The starting design is a 118-residue nanobody, modelled with its CDR2 and CDR3 loops against a largely helical patch of a bacterial protein annotated as phosphoribosylglycinamide formyltransferase.

Target sequence: MSEQQIERVRRLCLALPETSEKLSHGEPTFFVVKKVFVMFANNHHDDGRIAVWLPVPPGAQPALIASSPEAYFRPPYVGHRGWVGIELGRISDDDLNYHIQVAWELIAPKRLLARRDNLP

Starting nanobody: ELQLVESGGGLVQAGGSLTVSCAASGRPFSDFVMGWSRQAPGKERELVAVILRNGSTFYADTVKGRFTISRDNAKNTLYLQMNSLKPEDTAMYYCAARSFTEGGRAYWGQGTQVTVSG

In silico complex, binder last:
Amino acid sequence: MSEQQIERVRRLCLALPETSEKLSHGEPTFFVVKKVFVMFANNHHDDGRIAVWLPVPPGAQPALIASSPEAYFRPPYVGHRGWVGIELGRISDDDLNYHIQVAWELIAPKRLLARRDNLP
Amino acid sequence: ELQLVESGGGLVQAGGSLTVSCAASGRPFSDFVMGWSRQAPGKERELVAVILRNGSTFYADTVKGRFTISRDNAKNTLYLQMNSLKPEDTAMYYCAARSFTEGGRAYWGQGTQVTVSG
Repeated sequence: MSEQQIERVRRLCLALPETSEKLSHGEPTFFVVKKVFVMFANNHHDDGRIAVWLPVPPGAQPALIASSPEAYFRPPYVGHRGWVGIELGRISDDDLNYHIQVAWELIAPKRLLARRDNLP
Repeated sequence: ELQLVESGGGLVQAGGSLTVSCAASGRPFSDFVMGWSRQAPGKERELVAVILRNGSTFYADTVKGRFTISRDNAKNTLYLQMNSLKPEDTAMYYCAARSFTEGGRAYWGQGTQVTVSG
């Protein structure tokens, strides 16, 4: 269960430019250049979730939680910054990939954004 | 290849309503996460609304409660209903689509101009 979910997250994150993975507090953590854009959270503080935490656009955290509370939640530590938690067993690959790509775009330096926006 | 064409823009008075549409062709847009972004003169492009494949939606704070995104997968058409329009909503409105299978590539239309006067 958790191994399949981390492999899913790893594949999606590392497909994006200049990304890397490191352990942080025992959990896989994904960076674009030197900044975190996705955190894997497996049963953090016995919450029973297999999740990722990632940044979303301003105002999106409460909207996502309101529209799909079974999948989205306010994560600890970073939730006050507007990040969202996503239950990986309750989200499609396409929706997860969308969130990972937007998280990457929110964190990545502008030089990387310009190159992606030019693709046909 | 997916092609996106926006329509329905125009001039509208403050407090008015307008619906913009995005027609998709070349591929079923049910394969994509869809959204609207806008760019006002001298500003960076900003996200306006998103509809996920599971039907969940979210909106920028500046438009929440006034704008509604919807999709009709059978017609390959995305909509943005804009109510209680303000001069600050004046922008070029772009339809966007993203797919899982193409490394995160985004497809964009050419945009439709919405101008709110008053």

Every structure and outcome here comes from comparing computed models, not from measurement. Numbering is sequential along each chain and follows no antibody scheme.

The binder's V33, V50, L52, F58 and R98 gather around target Y98. Binder R53, N54 and F100 meet the neighboring target residues D94, D95 and N97, while framework E44 and L47 reach target K110 and P57. Each round changes the running best, initially this nanobody.

Problem 1. Binder V50 rests on target Y98, and binder F100 on target D94 and N97. What does V50I/F100Y do?

Solution. The calculation disfavors the pair and finds no reliable pose. Either change could be responsible.

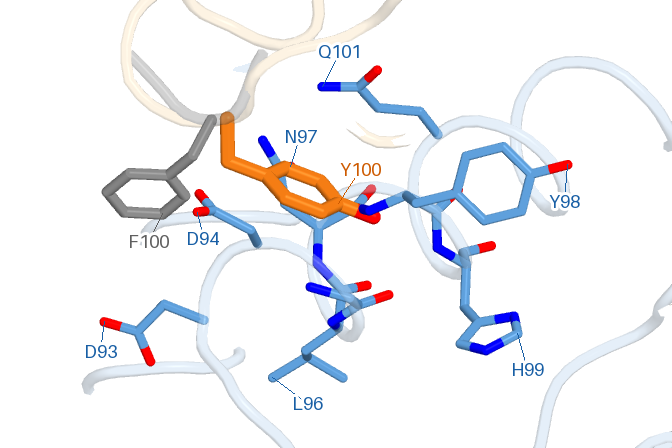
F100Y overlaid on the earlier pose near target D94, N97 and Y98, with the old side chain gray, the new one orange and target residues blue. Only one of the repeated predictions is pictured each time, with dashes for its possible hydrogen bonds; the text follows the consensus of the predictions, so the two can differ.

Problem 2. Binder S99 only grazes target Q101. How does S99T fare?

Solution. It is expected to be a weaker binder, and its placement is uncertain. So light a contact does not explain the loss.

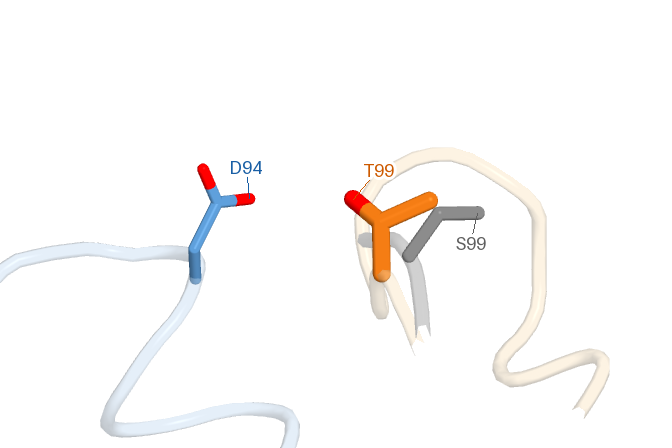
S99T overlaid on the earlier pose beside target D94.

Problem 3. Binder F100 lies against target D94 and N97. What happens with F100Y alone?

Solution. It is favored by the calculation and becomes the running best. Y100 hydrogen-bonds to target R11, adds packing on L12 and D93, and makes its backbone hydrogen bond with D94 instead of N97. The hydroxyl probably gives the ring a polar anchor. This also points to V50I as the liability in round 1.

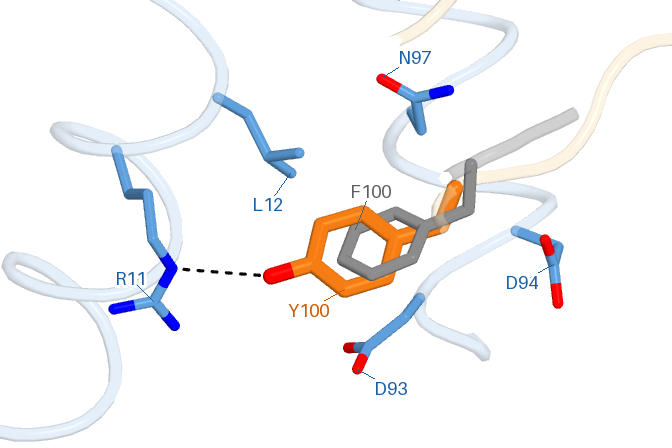
F100Y among target R11, L12, D93, D94 and N97.

Problem 4. Binder V50 touches target Y98, while binder G104 skims target N97 and Q101. What follows from V50E/G104S?

Solution. A much weaker binder is expected, with no dependable pose. Burying a carboxylate beside an aromatic ring could be costly, though neither change is isolated.

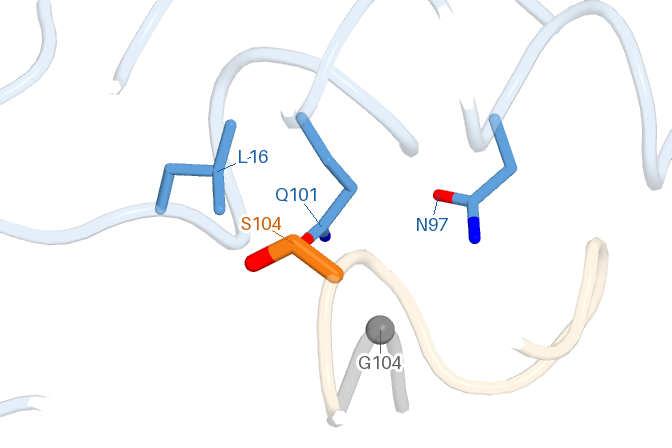
G104S overlaid on the earlier pose near target L16, N97 and Q101.

Problem 5. Binder S56 hydrogen-bonds to target S67 and S68. What is the effect of S56A?

Solution. The calculation strongly disfavors it and cannot place the nanobody reliably. Alanine lacks the hydroxyl, so those bonds probably matter in this pose.

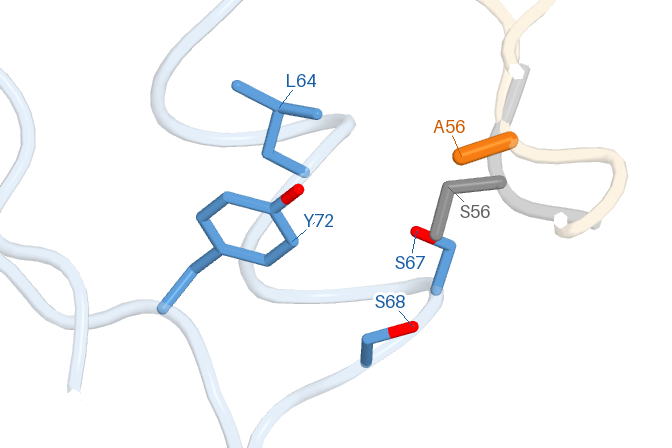
S56A beside target L64, S67, S68 and Y72.

Problem 6. Binder G104 lies just within reach of target N97 and Q101. How does G104N compare?

Solution. It is expected to bind far more weakly, and no clear pose emerges. Together with round 4, this suggests that the loop needs glycine's small size or backbone freedom.

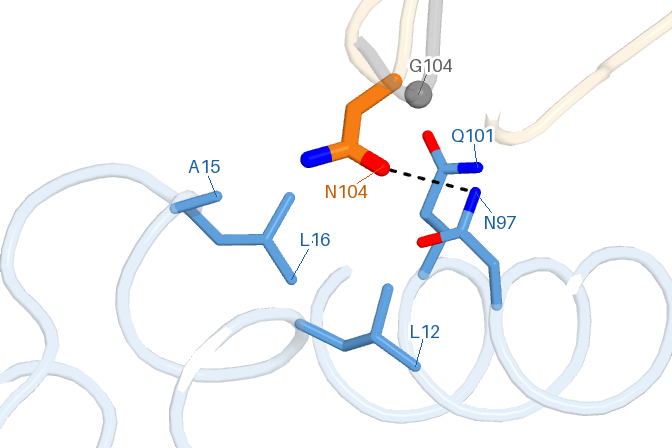
G104N near target L12, A15, L16, N97 and Q101.

Problem 7. Binder F58 spans target P57, A60, L64 and Y98. What comes of F58L?

Solution. The change is disfavored by the calculation. Leucine keeps target A60 and L64 but loses P57 and Y98, apparently too small to cover the ring's whole hydrophobic patch.

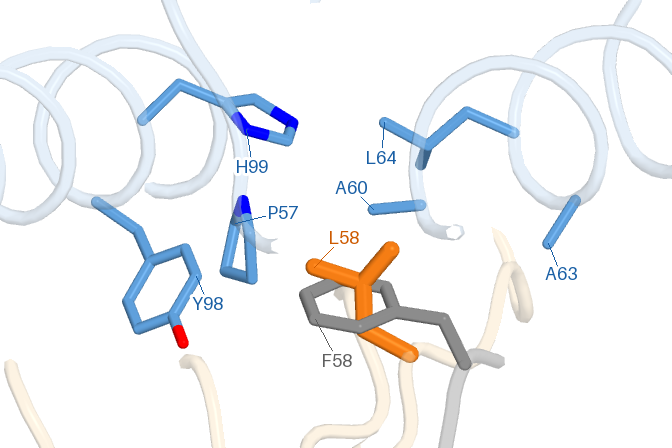
F58L against target P57, A60, L64 and Y98.

Problem 8. Binder R98 lies on target Y98, hydrogen-bonds to Q101 and forms a salt bridge with E105, close to the target's like-charged R116. What does R98K do?

Solution. Much weaker binding is expected, without a trustworthy pose. Lysine retains the charge, but this arrangement may depend on arginine's reach and multiple hydrogen-bond donors.

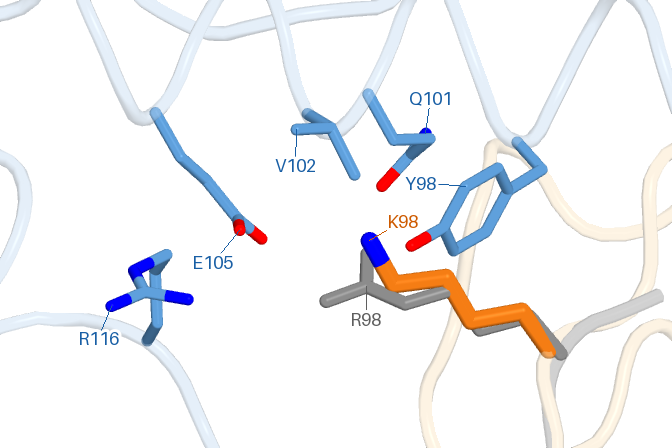
R98K overlaid on the earlier pose near target Y98, Q101, E105 and R116.

Problem 9. Beside that same R98, binder S99 brushes target D94 and N97. How does R98Y/S99Y fare?

Solution. The pair is heavily disfavored by the calculation, and its pose is unresolved. Losing the salt bridge or crowding the loop with two rings could account for this.

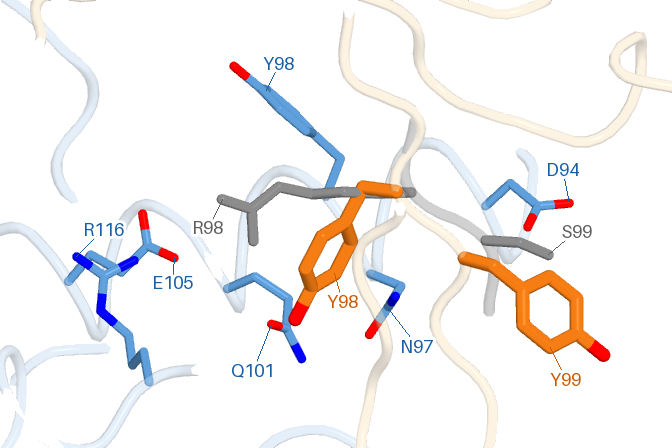
R98Y/S99Y overlaid on the earlier pose near target D94, N97, Y98 and E105.

Problem 10. Binder N54 hydrogen-bonds to target S68 and D95, and binder Y100 to target R11 and D94. What about N54R/Y100N?

Solution. This variant is expected to be a far weaker binder, with no reliable placement. It removes a well-packed ring and lengthens a compact polar residue, and either might hurt.

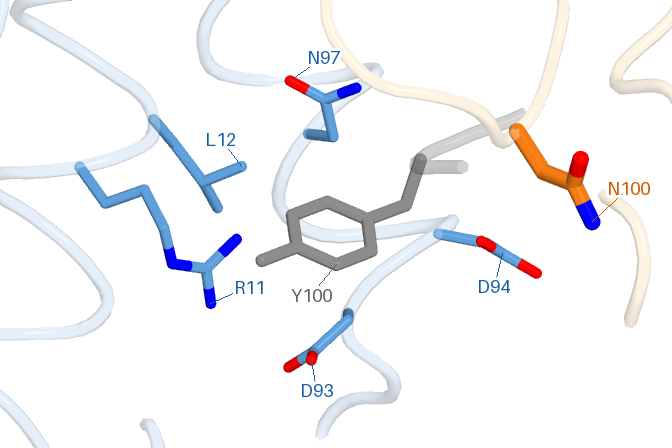
Y100N among target R11, L12, D93, D94 and N97.

Problem 11. Binder L52 nestles against target D95 and Y98. What happens with L52F?

Solution. The calculation disfavors it sharply and yields no convincing pose. A rigid ring may not fit the space that leucine fills.

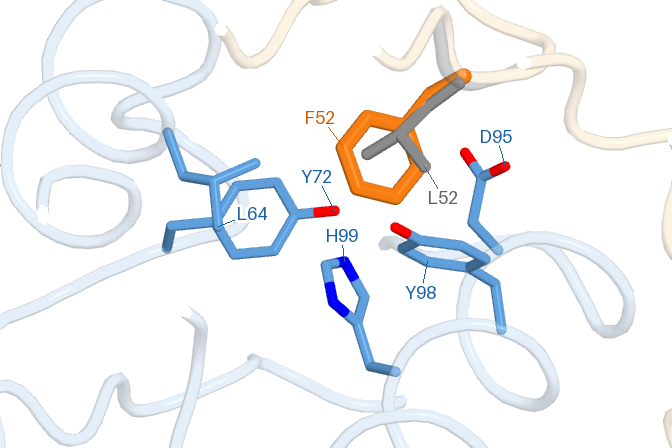
L52F overlaid on the earlier pose near target D95, Y98 and H99.

Problem 12. Binder R53 makes a salt bridge with target D94 and a backbone hydrogen bond with D95, while binder S99 grazes target D94 and N97. What does R53Y/S99R bring?

Solution. Binding is expected to be much weaker, and the pose is uncertain. Bulky replacements might crowd the area around target D94, but their effects cannot be separated.

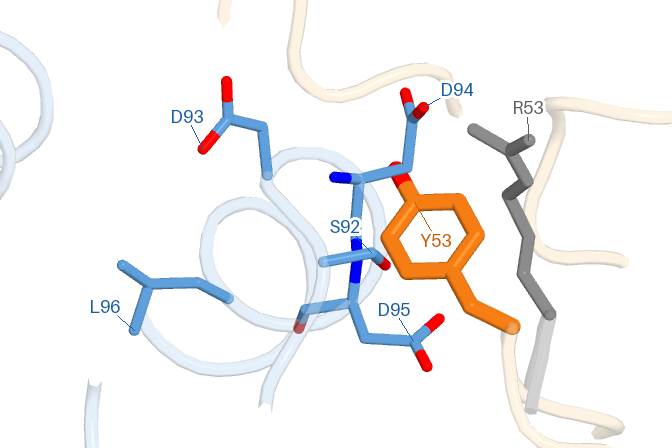
R53Y overlaid on the earlier pose near target S92, D94 and D95.

Problem 13. With binder R53 still engaging target D94 and D95, how does R53W fare?

Solution. It is disfavored by the calculation. The nanobody docks differently, with W53 on target P57 and V102, which suggests that the large ring suits a hydrophobic surface better than the acidic site.

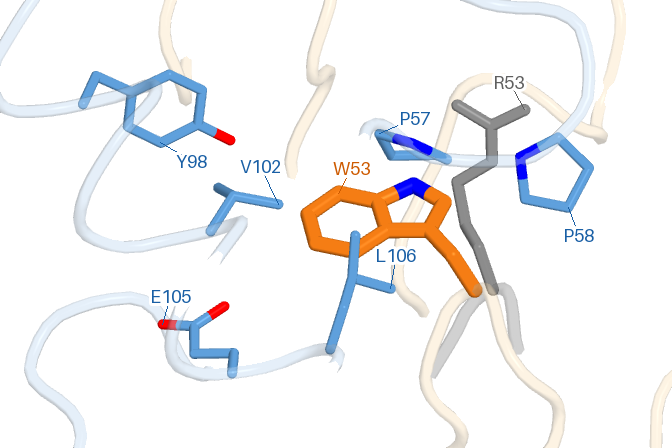
R53W near target P57 and V102, with the old binder overlaid on the new pose.

Problem 14. Binder R53 pairs with target D94, and binder R98 contacts target Y98, Q101 and E105. What results from R53T/R98K?

Solution. A much stronger binder is expected, and both changes join F100Y in the running best. The pose shifts. T53 hydrogen-bonds to target S92 and D95 and packs against D95, while K98 rests on target P120. Binder L52 gains target H99, and binder N54 trades target S68 for Y72. The binder's S56 and F58 release target S68 and A60, respectively.

A short polar side chain may let CDR2 settle more closely on target D95. Since R98K alone is strongly disfavored, its effect evidently depends on R53T, which is not tested by itself.

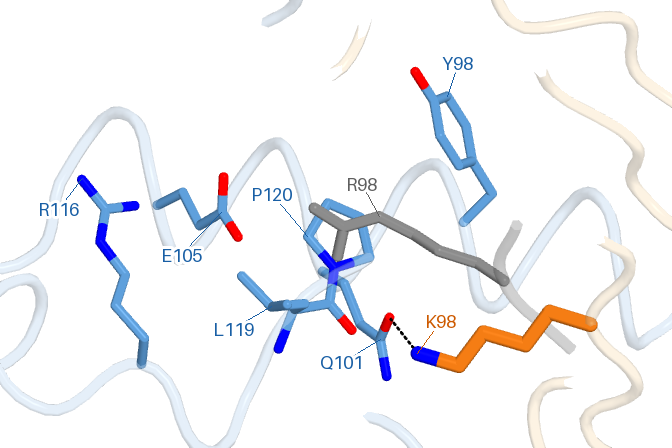
R98K near target Y98, E105, R116 and P120.

Problem 15. Binder N54 now hydrogen-bonds to target Y72 and has a backbone bond with D95. What does N54G do?

Solution. The calculation disfavors it. The backbone bond survives, but the bond to target Y72 disappears, a likely cause. Binder S56 and F58 regain target S68 and A60, apparently without compensating.

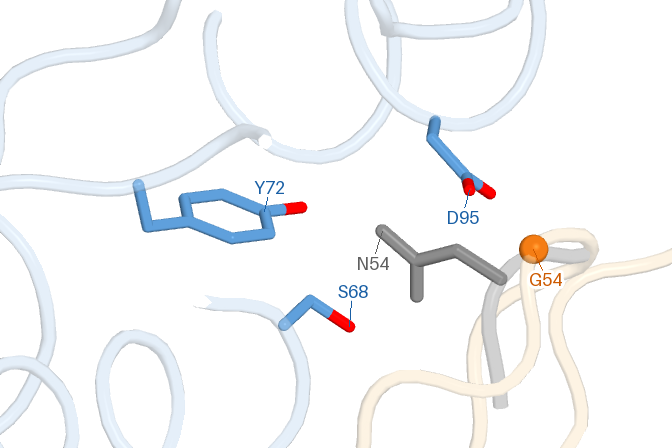
N54G beside target S68, Y72 and D95.

Problem 16. Binder S56 now only skims target L64, S67, S68 and Y72, and binder A106 has no steady contact. How does S56A/A106R compare?

Solution. Expected binding is about the same, so the running best stays. Both new residues touch lightly, A56 at target L64 and Y72, and R106 at target D117 and N118. Binder F58 gains target P57 and H99. The changes could each be neutral or could offset one another.

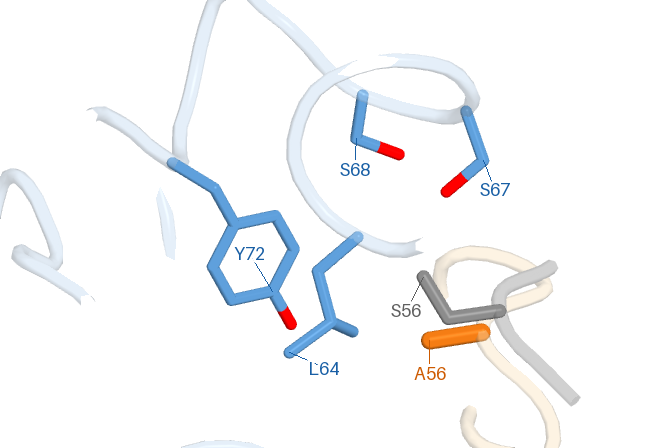
S56A near target L64, S67, S68 and Y72.

Problem 17. Given those same light contacts of binder S56, what does S56A do alone?

Solution. The calculation neither favors nor disfavors it, and it is not kept. A56 brushes target L64, and binder F58 gains target H99. Unlike in round 5, the serine has no hydrogen bonds to the target to lose, which probably explains the tolerance.

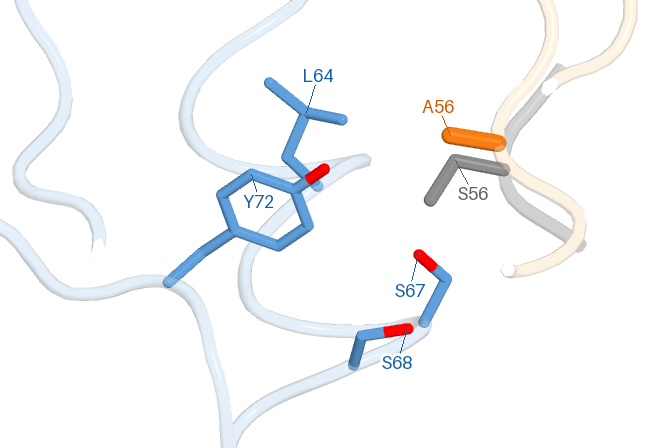
S56A alongside target L64, S67, S68 and Y72.

Problem 18. Binder A106 has no consistent partner on the target. What does A106R do alone?

Solution. It is expected to be a much weaker binder. Yet R106 hydrogen-bonds to the backbone of target D117 and L119 and leans on L119. Elsewhere, binder L52 loses target H99 and binder N54 returns from target Y72 to S68, while binder S56 and F58 recover older contacts. Arginine may draw the nanobody toward its earlier pose, a drift that S56A might prevent in round 16.

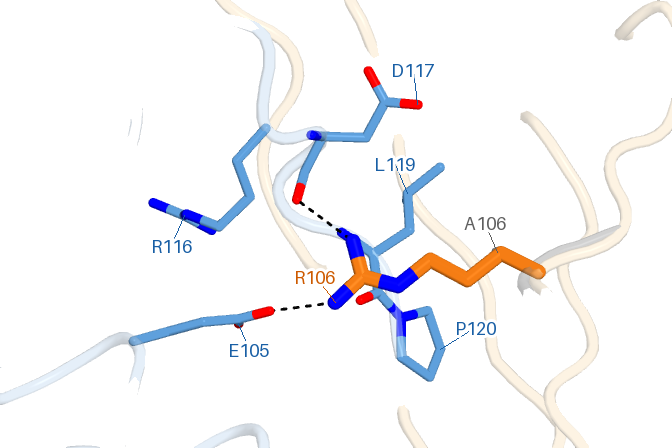
A106R near target D117 and L119, with the old binder overlaid on the new pose.

Problem 19. Binder Y100 hydrogen-bonds to target R11 and lies against L12, D94 and N97, while binder A106 has no steady partner. What follows from Y100F/A106R?

Solution. The pair is strongly disfavored by the calculation. F100 loses target R11 and L12, R106 rests on target D117 and L119, and binder N54 again gives up target Y72. Removing the hydroxyl plausibly hurts, but A106R alone already carries a large penalty.

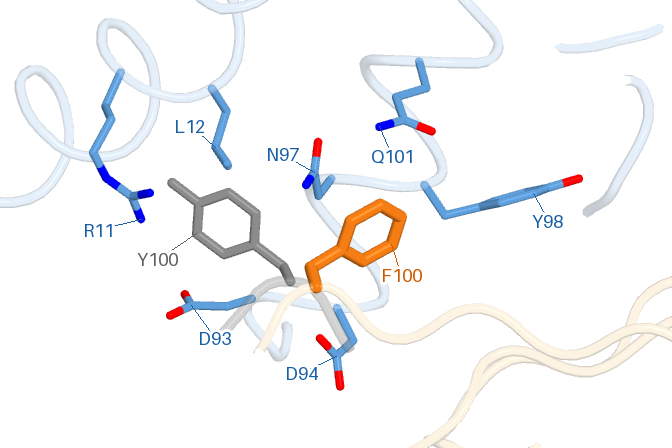
Y100F among target R11, L12, D94 and N97.

The overall best is the design from round 14, carrying R53T/R98K/F100Y. It is expected to be a much stronger binder than the start, although its modelled interface is only moderately confident.

Final nanobody: ELQLVESGGGLVQAGGSLTVSCAASGRPFSDFVMGWSRQAPGKERELVAVILTNGSTFYADTVKGRFTISRDNAKNTLYLQMNSLKPEDTAMYYCAAKSYTEGGRAYWGQGTQVTVSG

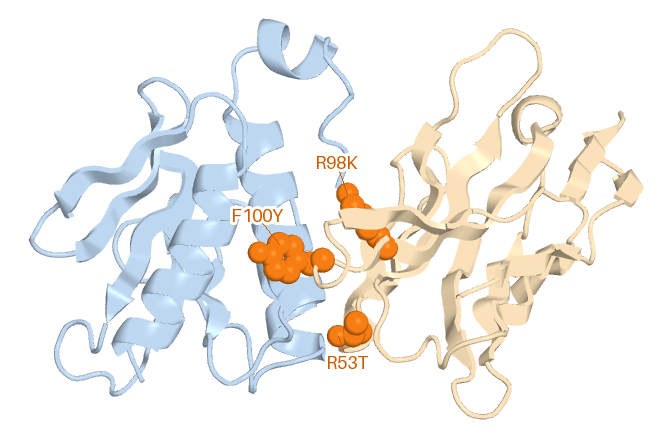
The final complex, with the target pale blue, the binder pale orange and the side chains of R53T/R98K/F100Y as orange spheres.

Against this target, the predictions favor a hydrophobic center edged by hydrogen bonds. Binder V50, L52 and F58 carry the packing on target Y98, with modest aliphatic side chains preferred at 50 and 52 and an aromatic ring at 58. Tyrosine at binder position 100 both packs and reaches target R11. Short polar residues suit CDR2, with T53 meeting target S92 and D95, and N54 meeting target Y72. Binder K98 is favored only alongside T53.

The predictions argue against large rings at binder positions 52 and 53, against replacing G104, and against arginine at 106 while S56 remains. The hydroxyl of binder S56 appears to matter only when the pose gives it a partner, so a change is worth reassessing whenever the pose moves.